Side-chain replacements in a nanobody against a DED domain-containing protein

The target is a DED domain-containing protein from Bacilli, possibly a single domain of it: MANLKRNMIELVTDVKEGELVTKKYLTPPFIPLTVVYTAIDLISEIEKENKASEKDLIDKLIDFVAKDLYKEQFSKDELINGLHAPDAIGVLQAQIMFIAQGQQSDETKKFLEKKN

The starting nanobody, numbered sequentially along its chain, is: QVQLVESGGGLVQAGDSLRVSCAGSGFTFEAVALGWFRQAPGKEREFVASINFFRKTKYADSVRGRFTISRDNAESMMYLQMNSLKPEDTAVYYCAADLFMFRISTRPEHYNYWGQGTQVTVSS

Here is the predicted structure of the unmutated complex.
């Protein structure tokens, strides 16, 4: 039990001389089942949402990831500004998949392997 | 290069069954929601069926009970089984993908990728 399953997200914090400066965050070492219930409620809301703007759906994903999953290790603004826009929806939804189905991202697996 | 390619269309008689297929490539197939739309000549594209990541489905009232949407993520395929076909089902059938993988949408503007379509013609 000492090595509980965790997920990772990588956020851009700066661009210097055409190169990305990034920071990697791990989900908390312990995630209570209440976060799963919150994810299930969000998924159910998205399933039923036929009229919401794309912005509203993105905002809901942002709120869940920053607040509920990563426990404000970064702000909503840092998350919004740290995701490459063409990849953002996929990255955010992969975090929900981790909580809902226990699927670690390939990037997380690589990161954890380097830590021994 | 994202591609959605429909197949299996054709000419059938009223009451017949037909299965149309959609092959996806150039993206992670399981990570999208999927839909079928159809368009008859001179009409707007209309919703037929949709299926999300969890395989939850929605159907247009006109096809409920006759059509079944399914997906095979391992083969990157989506299917529409069409039973008890009617002349009113005559249309070009399009597959489409929605980047919001949990959504079960009936609205064409929610779908980011579209196939070229396959013709289904039902004679009386």
């Amino acid at each position: 039990m000492a090595n509980l399953k965790r997920n990772m997200i990588e956020l851009v914090t700066d661009v210097k001389e055409g190169e990305l400066v990034t920071k990697k965050y791990l989900t908390p070492p312990f995630i209570p089942l209440t976060v799963v219930y919150t994810a299930i409620d969000l998924i159910s809301e998205i399933e039923k949402e036929n009229k919401a703007s794309e912005k509203d759906l993105i905002d809901k994903l942002i709120d869940f990831v920053a607040k509920d999953l990563y426990k404000e290790q970064f702000s909503k603004d840092e998350l919004i500004n740290g995701l490459h826009a063409p990849d953002a929806i996929g990255v955010l939804q992969a975090q929900i998949m981790f909580i809902a189905q226990g699927q670690q991202s390939d990037e997380t697996k690589k990161f954890l392997e380097k830590k021994n | 290069q994202v591609q959605l390619v429909e197949s299996g269309g054709g000419l059938v008689q009223a009451g017949d069954s037909l299965r149309v297929s959609c092959a996806g490539s150039g993206f992670t197939f399981e990570a999208v929601a999927l839909g079928w739309f159809r368009q008859a000549p001179g009409k707007e594209r209309e919703f037929v069926a949709s299926i999300n990541f969890f395989r939850k489905t929605k159907y247009a009232d006109s096809v409920r009970g006759r059509f079944t949407i399914s997906r095979d993520n391992a083969e990157s395929m989506m299917y529409l089984q069409m039973n008890s076909l009617k002349p009113e089902d005559t249309a070009v059938y399009y597959c489409a993908a929605d980047l919001f993988m949990f959504r079960i949408s009936t609205r064409p503007e929610h779908y980011n990728y579209w196939g070229q379509g396959t013709q289904v013609t039902v004679s009386s």

All structures here are computer models, and every effect on binding is predicted from them rather than measured.

Q: What happens to predicted affinity when the binder's phenylalanine 102 changes to leucine and threonine 106 to tryptophan?

A: It falls. In CDR3, Leu102 keeps the target's Ile43 and Ile46 but loses Gln93 and Ile96. Trp106 gives up a side-chain hydrogen bond to target Asn50, resting against it instead. Either replacement could be responsible, and neither is kept.

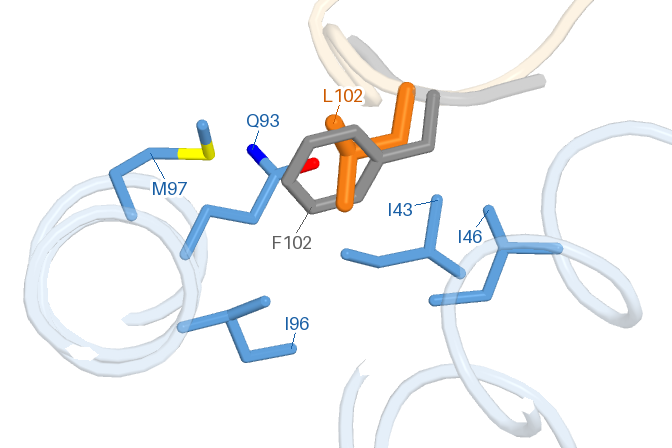
Phenylalanine 102 to leucine near target Ile43, Ile46 and Ile96, with the old side chain gray, the new orange and target residues blue. Dashes in these pictures mark polar contacts in a single prediction; the discussion ignores those that don't recur across predictions.

Q: Do phenylalanine 100 to asparagine and methionine 101 to phenylalanine together give firmer predicted binding?

A: No, far less firm, and the mutant cannot be placed reliably. Phe100 originally covers target Leu57, Ile58, Leu61 and Ile89, and Met101 meets Gln93 and Met97. Polar asparagine probably suits that greasy patch poorly, though the ring at 101 may also interfere.

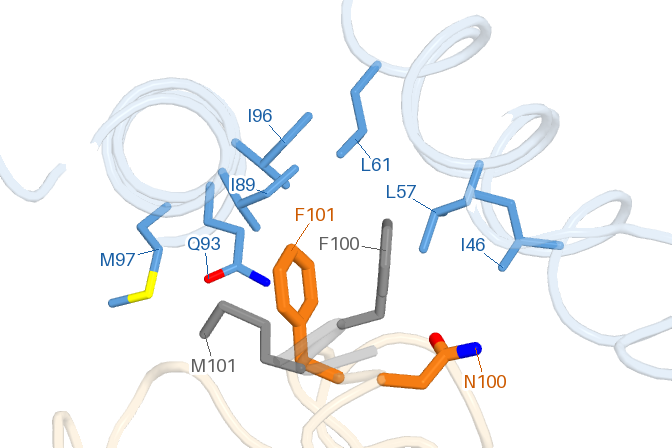
Phenylalanine 100 to asparagine and methionine 101 to phenylalanine near target Leu57, Gln93 and Met97.

Q: Should phenylalanine 100 to methionine go into affinity maturation?

A: Yes; it is predicted to boost binding. Met100 retains target Leu57, Leu61 and Ile89 while releasing Glu54 and Ile58, and binder Arg103 gains a salt bridge to Glu54. A flexible hydrophobic chain may fit more comfortably than a rigid ring. This mutant becomes the running best.

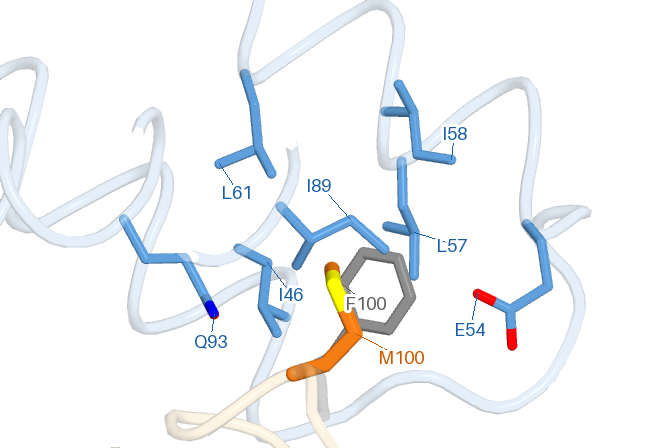
Phenylalanine 100 to methionine near target Leu57, Leu61 and Ile89.

Q: Does isoleucine 104 to leucine weaken the modelled interaction?

A: No, it is essentially unaffected. Ile104 lies against target Glu47, which leucine only grazes, while binder Ser105 and Thr106 gain hydrogen bonds to target Asn50. These shifts may cancel. Isoleucine stays.

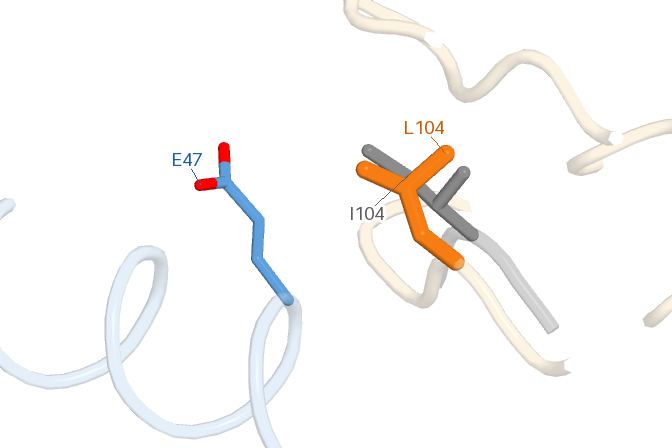
Isoleucine 104 to leucine beside target Glu47.

Q: What happens to predicted affinity with phenylalanine 53 to tyrosine and histidine 110 to arginine?

A: It rises. In CDR2, Tyr53 keeps the ring against target Met97 and adds a hydrogen bond to Gln103. In CDR3, His110 hardly reaches target Glu54, whereas the longer, positive Arg110 forms a salt bridge with it and hydrogen-bonds to the Ala52 backbone. Either could help, and both enter the running best.

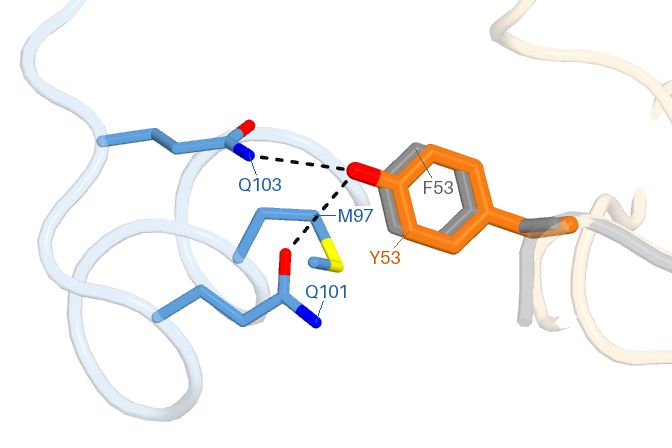
Phenylalanine 53 to tyrosine near target Met97, Gln101 and Gln103.

Q: Is the target predicted to be held more firmly with tyrosine 53 to asparagine and isoleucine 104 to valine?

A: No, about as firmly. Asn53 loses the bond to target Gln103 and most contact with Met97. However, Val104 gains a backbone-to-backbone hydrogen bond with target Glu47, and binder Phe54 settles against Gln101, perhaps compensating. Neither replacement is kept.

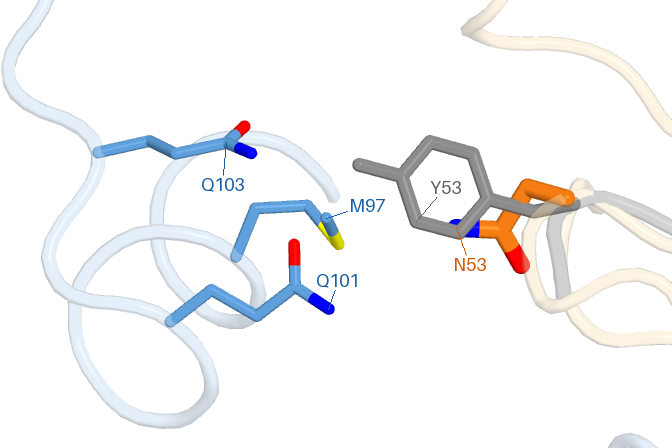
Tyrosine 53 to asparagine near target Met97 and Gln103.

Q: Should methionine 101 to asparagine and phenylalanine 102 to lysine go forward?

A: No; they are predicted to undermine binding severely, leaving no dependable model of the complex. In the running best, Met101 touches target Gln93 and Met97, and Phe102 sits among Ile43, Ile46, Ile96 and Met97. Burying polar or charged groups there is probably costly, though their effects cannot be separated.

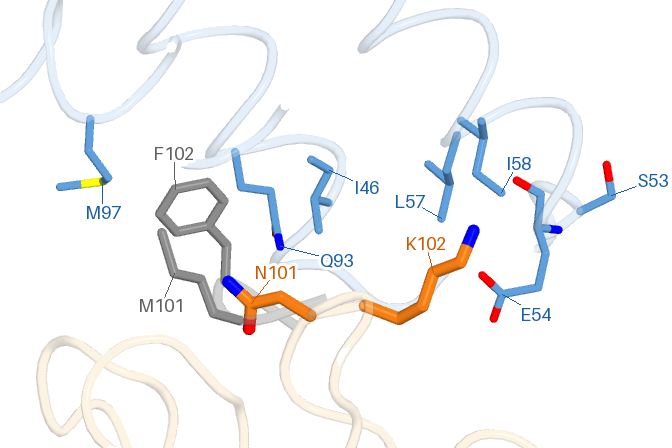
Methionine 101 to asparagine and phenylalanine 102 to lysine, overlaid on the earlier pose near target Ile46, Gln93 and Met97.

Q: Does asparagine 52 to tryptophan weaken the modelled interaction?

A: Yes, greatly, and the mutant's placement is uncertain. Asn52 in CDR2 only brushes target Glu47, so lost contact explains little. The large ring may crowd the interface or distort the loop. Asparagine stays.

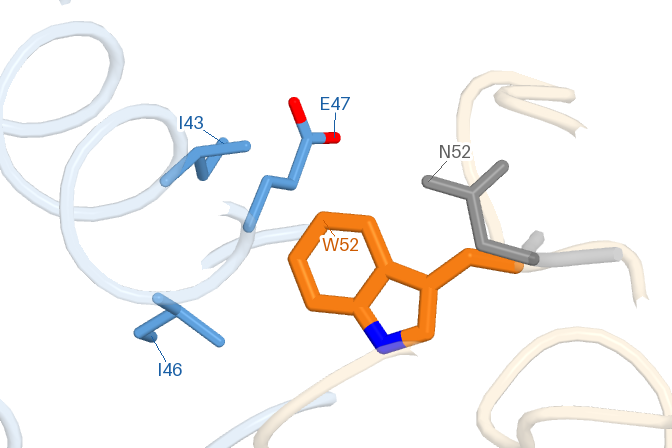
Asparagine 52 to tryptophan near target Ile43, Ile46 and Glu47.

Q: What happens to predicted affinity with phenylalanine 102 to alanine?

A: It falls. Ala102 scarcely reaches target Ile43 and Ile46 and loses Ile96 and Met97; binder Tyr53 also leaves Met97. A methyl group probably leaves this hydrophobic site underfilled, so the running best stands.

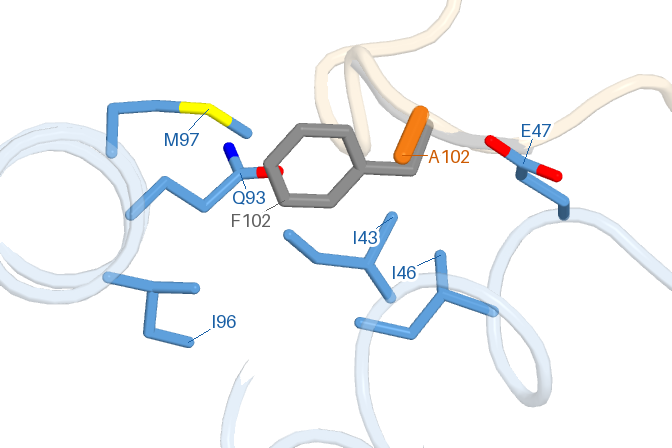
Phenylalanine 102 to alanine near target Ile43, Ile46, Ile96 and Met97.

Q: Do methionine 100 to phenylalanine and phenylalanine 102 to leucine give firmer predicted binding?

A: No, far less firm. Phe100 gains target Glu54, Ile58 and Ile89 but loses Leu61, and Leu102 again loses Ile96. Undoing the favorable methionine while shrinking residue 102 may compound the harm. Neither is kept.

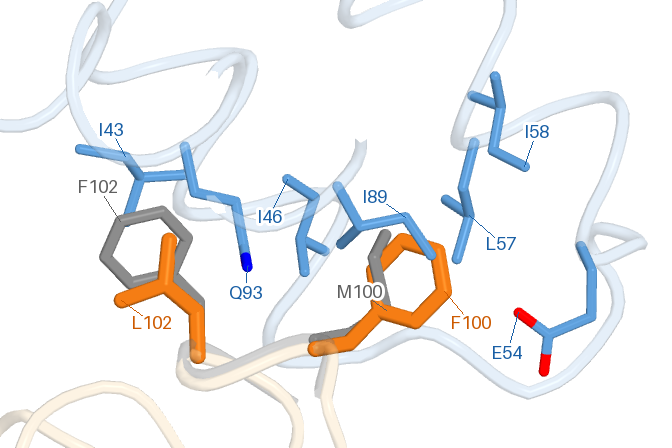
Methionine 100 to phenylalanine and phenylalanine 102 to leucine near target Ile43, Ile46, Leu57 and Ile89.

Q: Should arginine 110 to valine go into affinity maturation?

A: It is optional; predicted binding seems unaffected. Valine loses both the salt bridge to target Glu54 and the bond to the Ala52 backbone, which suggests these contribute little. Arginine stays.

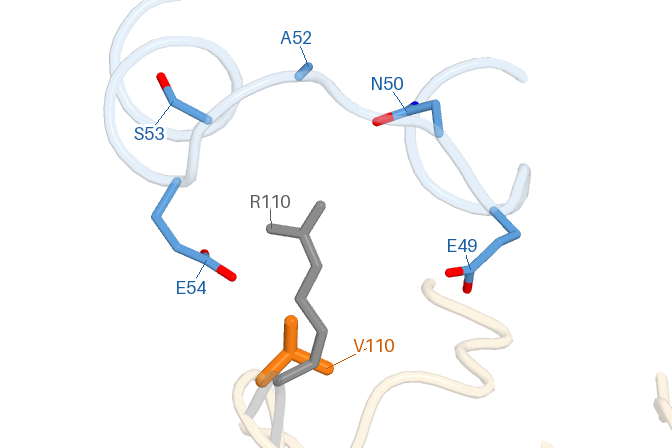
Arginine 110 to valine near target Ala52 and Glu54.

Q: Does leucine 99 to tyrosine weaken the modelled interaction?

A: No, it is essentially unchanged. This CDR3 residue hydrogen-bonds to target Gln93 through its backbone, which tyrosine does equally well. The ring adds contact with Ile89 without evident benefit, and leucine stays.

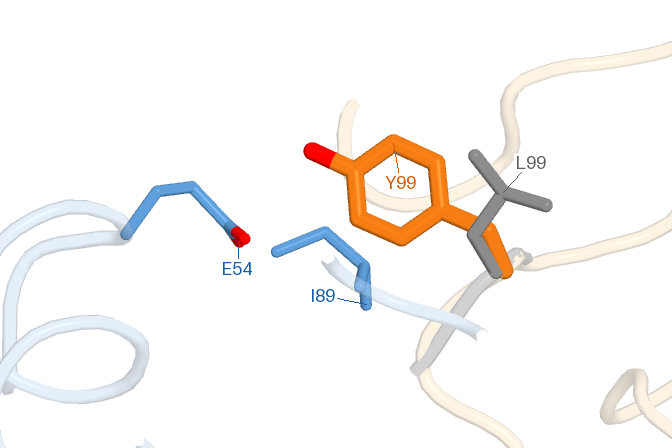
Leucine 99 to tyrosine near target Glu54 and Ile89.

Q: What happens to predicted affinity with phenylalanine 102 to tryptophan?

A: It rises. Trp102 keeps target Ile43, Ile46, Ile96 and Met97 and also reaches Gln93. The larger ring probably fills the site more completely, consistent with alanine's poor showing. This mutant becomes the running best.

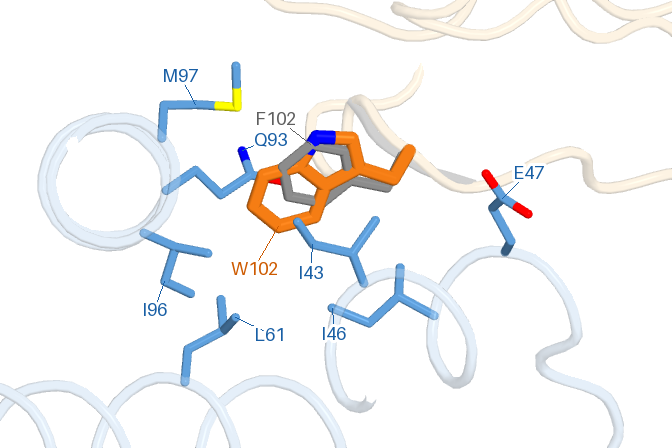
Phenylalanine 102 to tryptophan near target Ile43, Ile46, Gln93, Ile96 and Met97.

Q: Is the target predicted to be held more firmly with phenylalanine 54 to tyrosine?

A: No, about as firmly. This CDR2 residue trades hydrophobic contact with target Ile43 for a hydrogen bond to Gln101, apparently an even exchange. Phenylalanine stays.

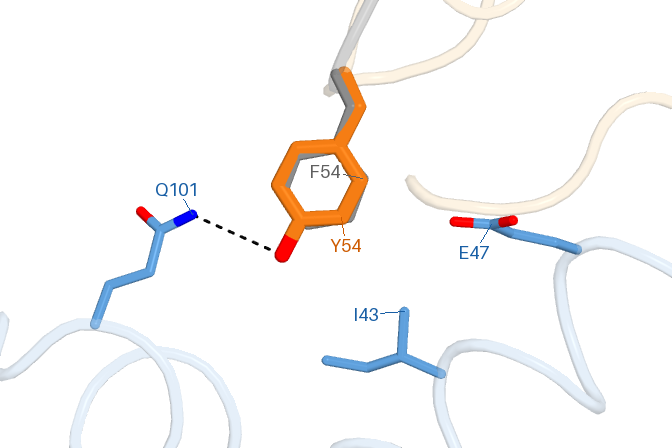
Phenylalanine 54 to tyrosine near target Ile43 and Gln101.

Q: Should tryptophan 102 to proline go forward?

A: No; it is predicted to undermine binding severely, and no convincing arrangement emerges. Proline removes the ring that spans target Ile43, Ile46, Ile96 and Met97. It also restricts the backbone, which may reshape CDR3.

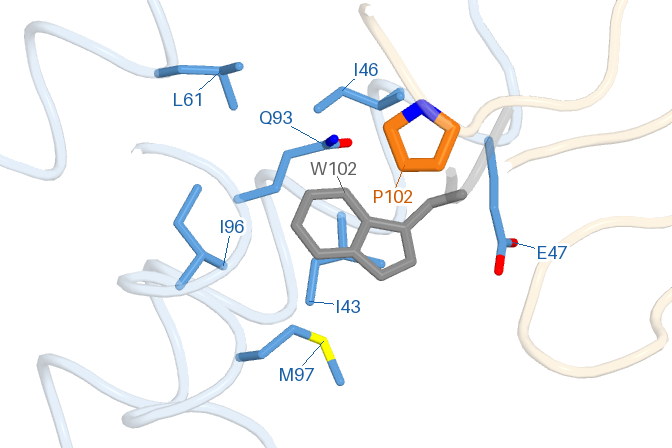
Tryptophan 102 to proline, overlaid on the earlier pose near target Ile43, Ile46, Ile96 and Met97.

Q: Does arginine 103 to proline weaken the modelled interaction?

A: Yes, greatly, and the complex cannot be modelled reliably. Proline cannot supply Arg103's salt bridge to target Glu54, and it may kink the loop beside Trp102. Arginine stays.

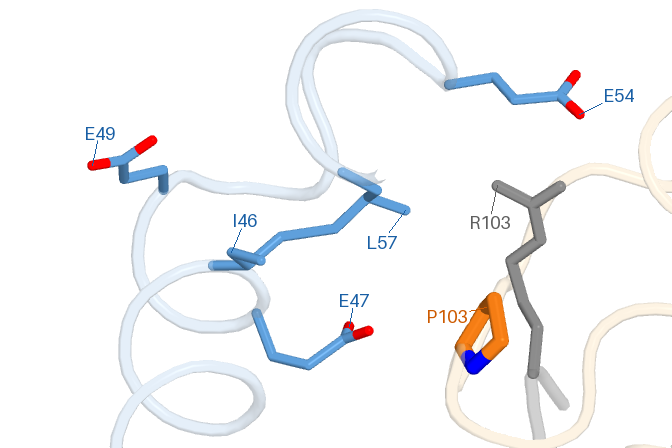
Arginine 103 to proline near target Glu54 and Leu57.

Q: What happens to predicted affinity with arginine 110 to tyrosine?

A: It falls. Tyr110 loses the salt bridge to target Glu54, but touches Asn50 and hydrogen-bonds to the Asn50 and Ala52 backbones. Valine lost that bridge harmlessly, so the contacts do not explain the drop; the ring may fit awkwardly. Arginine stays.

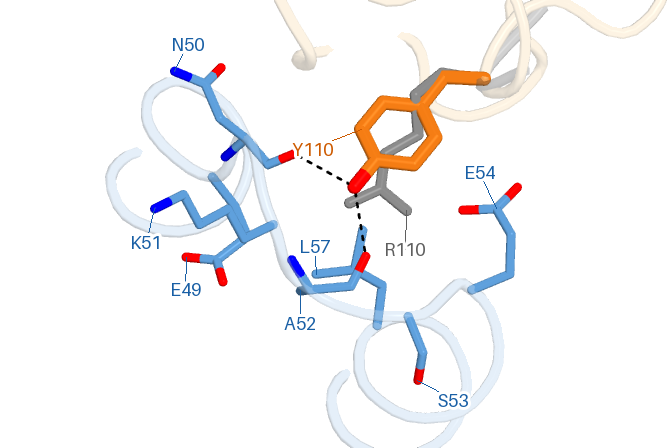
Arginine 110 to tyrosine near target Asn50, Ala52 and Glu54.

Q: Do tyrosine 53 to phenylalanine and methionine 100 to phenylalanine give firmer predicted binding?

A: No, less firm. Phe53 keeps target Met97 but lacks the hydroxyl that now bonds to Gln101. Phe100 keeps Leu57, Leu61 and Ile89 but loses Ile58. The result fits the earlier preference for methionine, though either replacement may contribute. Neither is kept.

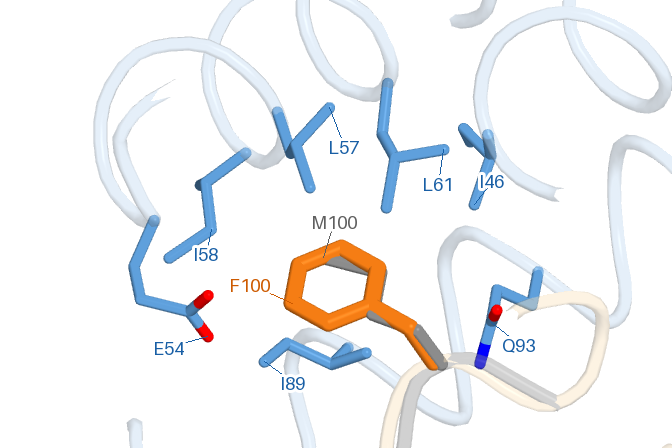
Methionine 100 to phenylalanine near target Leu57, Ile58, Leu61 and Ile89.

Q: Should arginine 103 to histidine go into affinity maturation?

A: No; it is predicted to undermine binding severely, with no trustworthy placement on the target. Shorter and mostly uncharged, histidine is unlikely to sustain the salt bridge to target Glu54. Alongside proline's result, this suggests that arginine's reach and charge matter here.

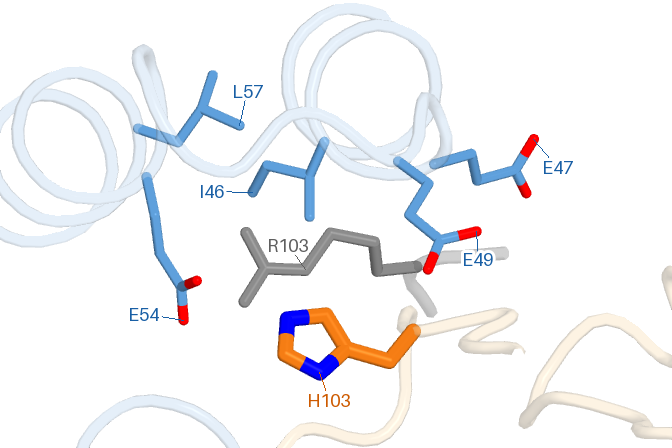
Arginine 103 to histidine near target Glu54 and Leu57.

The overall best carries phenylalanine 53 to tyrosine, phenylalanine 100 to methionine, phenylalanine 102 to tryptophan and histidine 110 to arginine. It is predicted to bind far better than the starting nanobody, with moderate confidence in the modelled interface.

Its sequence is: QVQLVESGGGLVQAGDSLRVSCAGSGFTFEAVALGWFRQAPGKEREFVASINYFRKTKYADSVRGRFTISRDNAESMMYLQMNSLKPEDTAVYYCAADLMMWRISTRPERYNYWGQGTQVTVSS

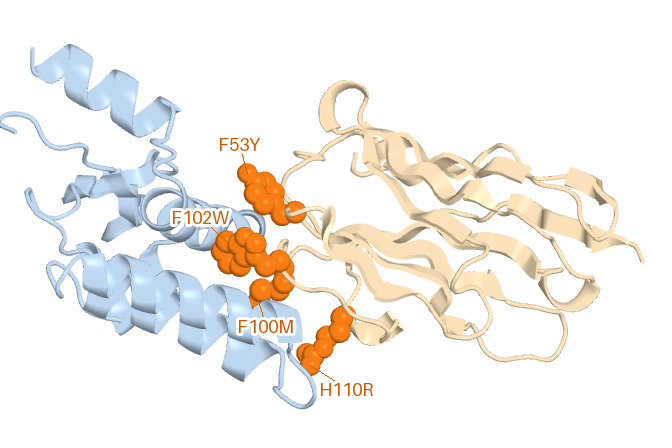
The final complex, with the target pale blue, the binder pale orange and the replaced side chains as orange spheres.

The predictions favor a hydrophobic CDR3 lying against the target's helices. Binder position 102 needs a large aromatic, preferably tryptophan, for target Ile43, Ile46, Ile96 and Met97. Position 100 prefers flexible methionine to phenylalanine against Leu57, Ile58, Leu61 and Ile89. Between them, binder Met101 meets Gln93 and Met97, though it is never tested alone. Position 103 favors arginine, paired with target Glu54.

Around this core, binder Tyr53 contacts target Met97 and Gln101, and binder Lys56 and Arg110 pair with target Glu47 and Glu54. Binder positions 54, 99 and 104 tolerate the replacements tried, and 110 accepts valine. The predictions argue against alanine or proline at 102, proline or histidine at 103, tryptophan at 52 and tyrosine at 110. Polar or charged side chains at 100 to 102 also look unfavorable, though that evidence comes only from paired replacements.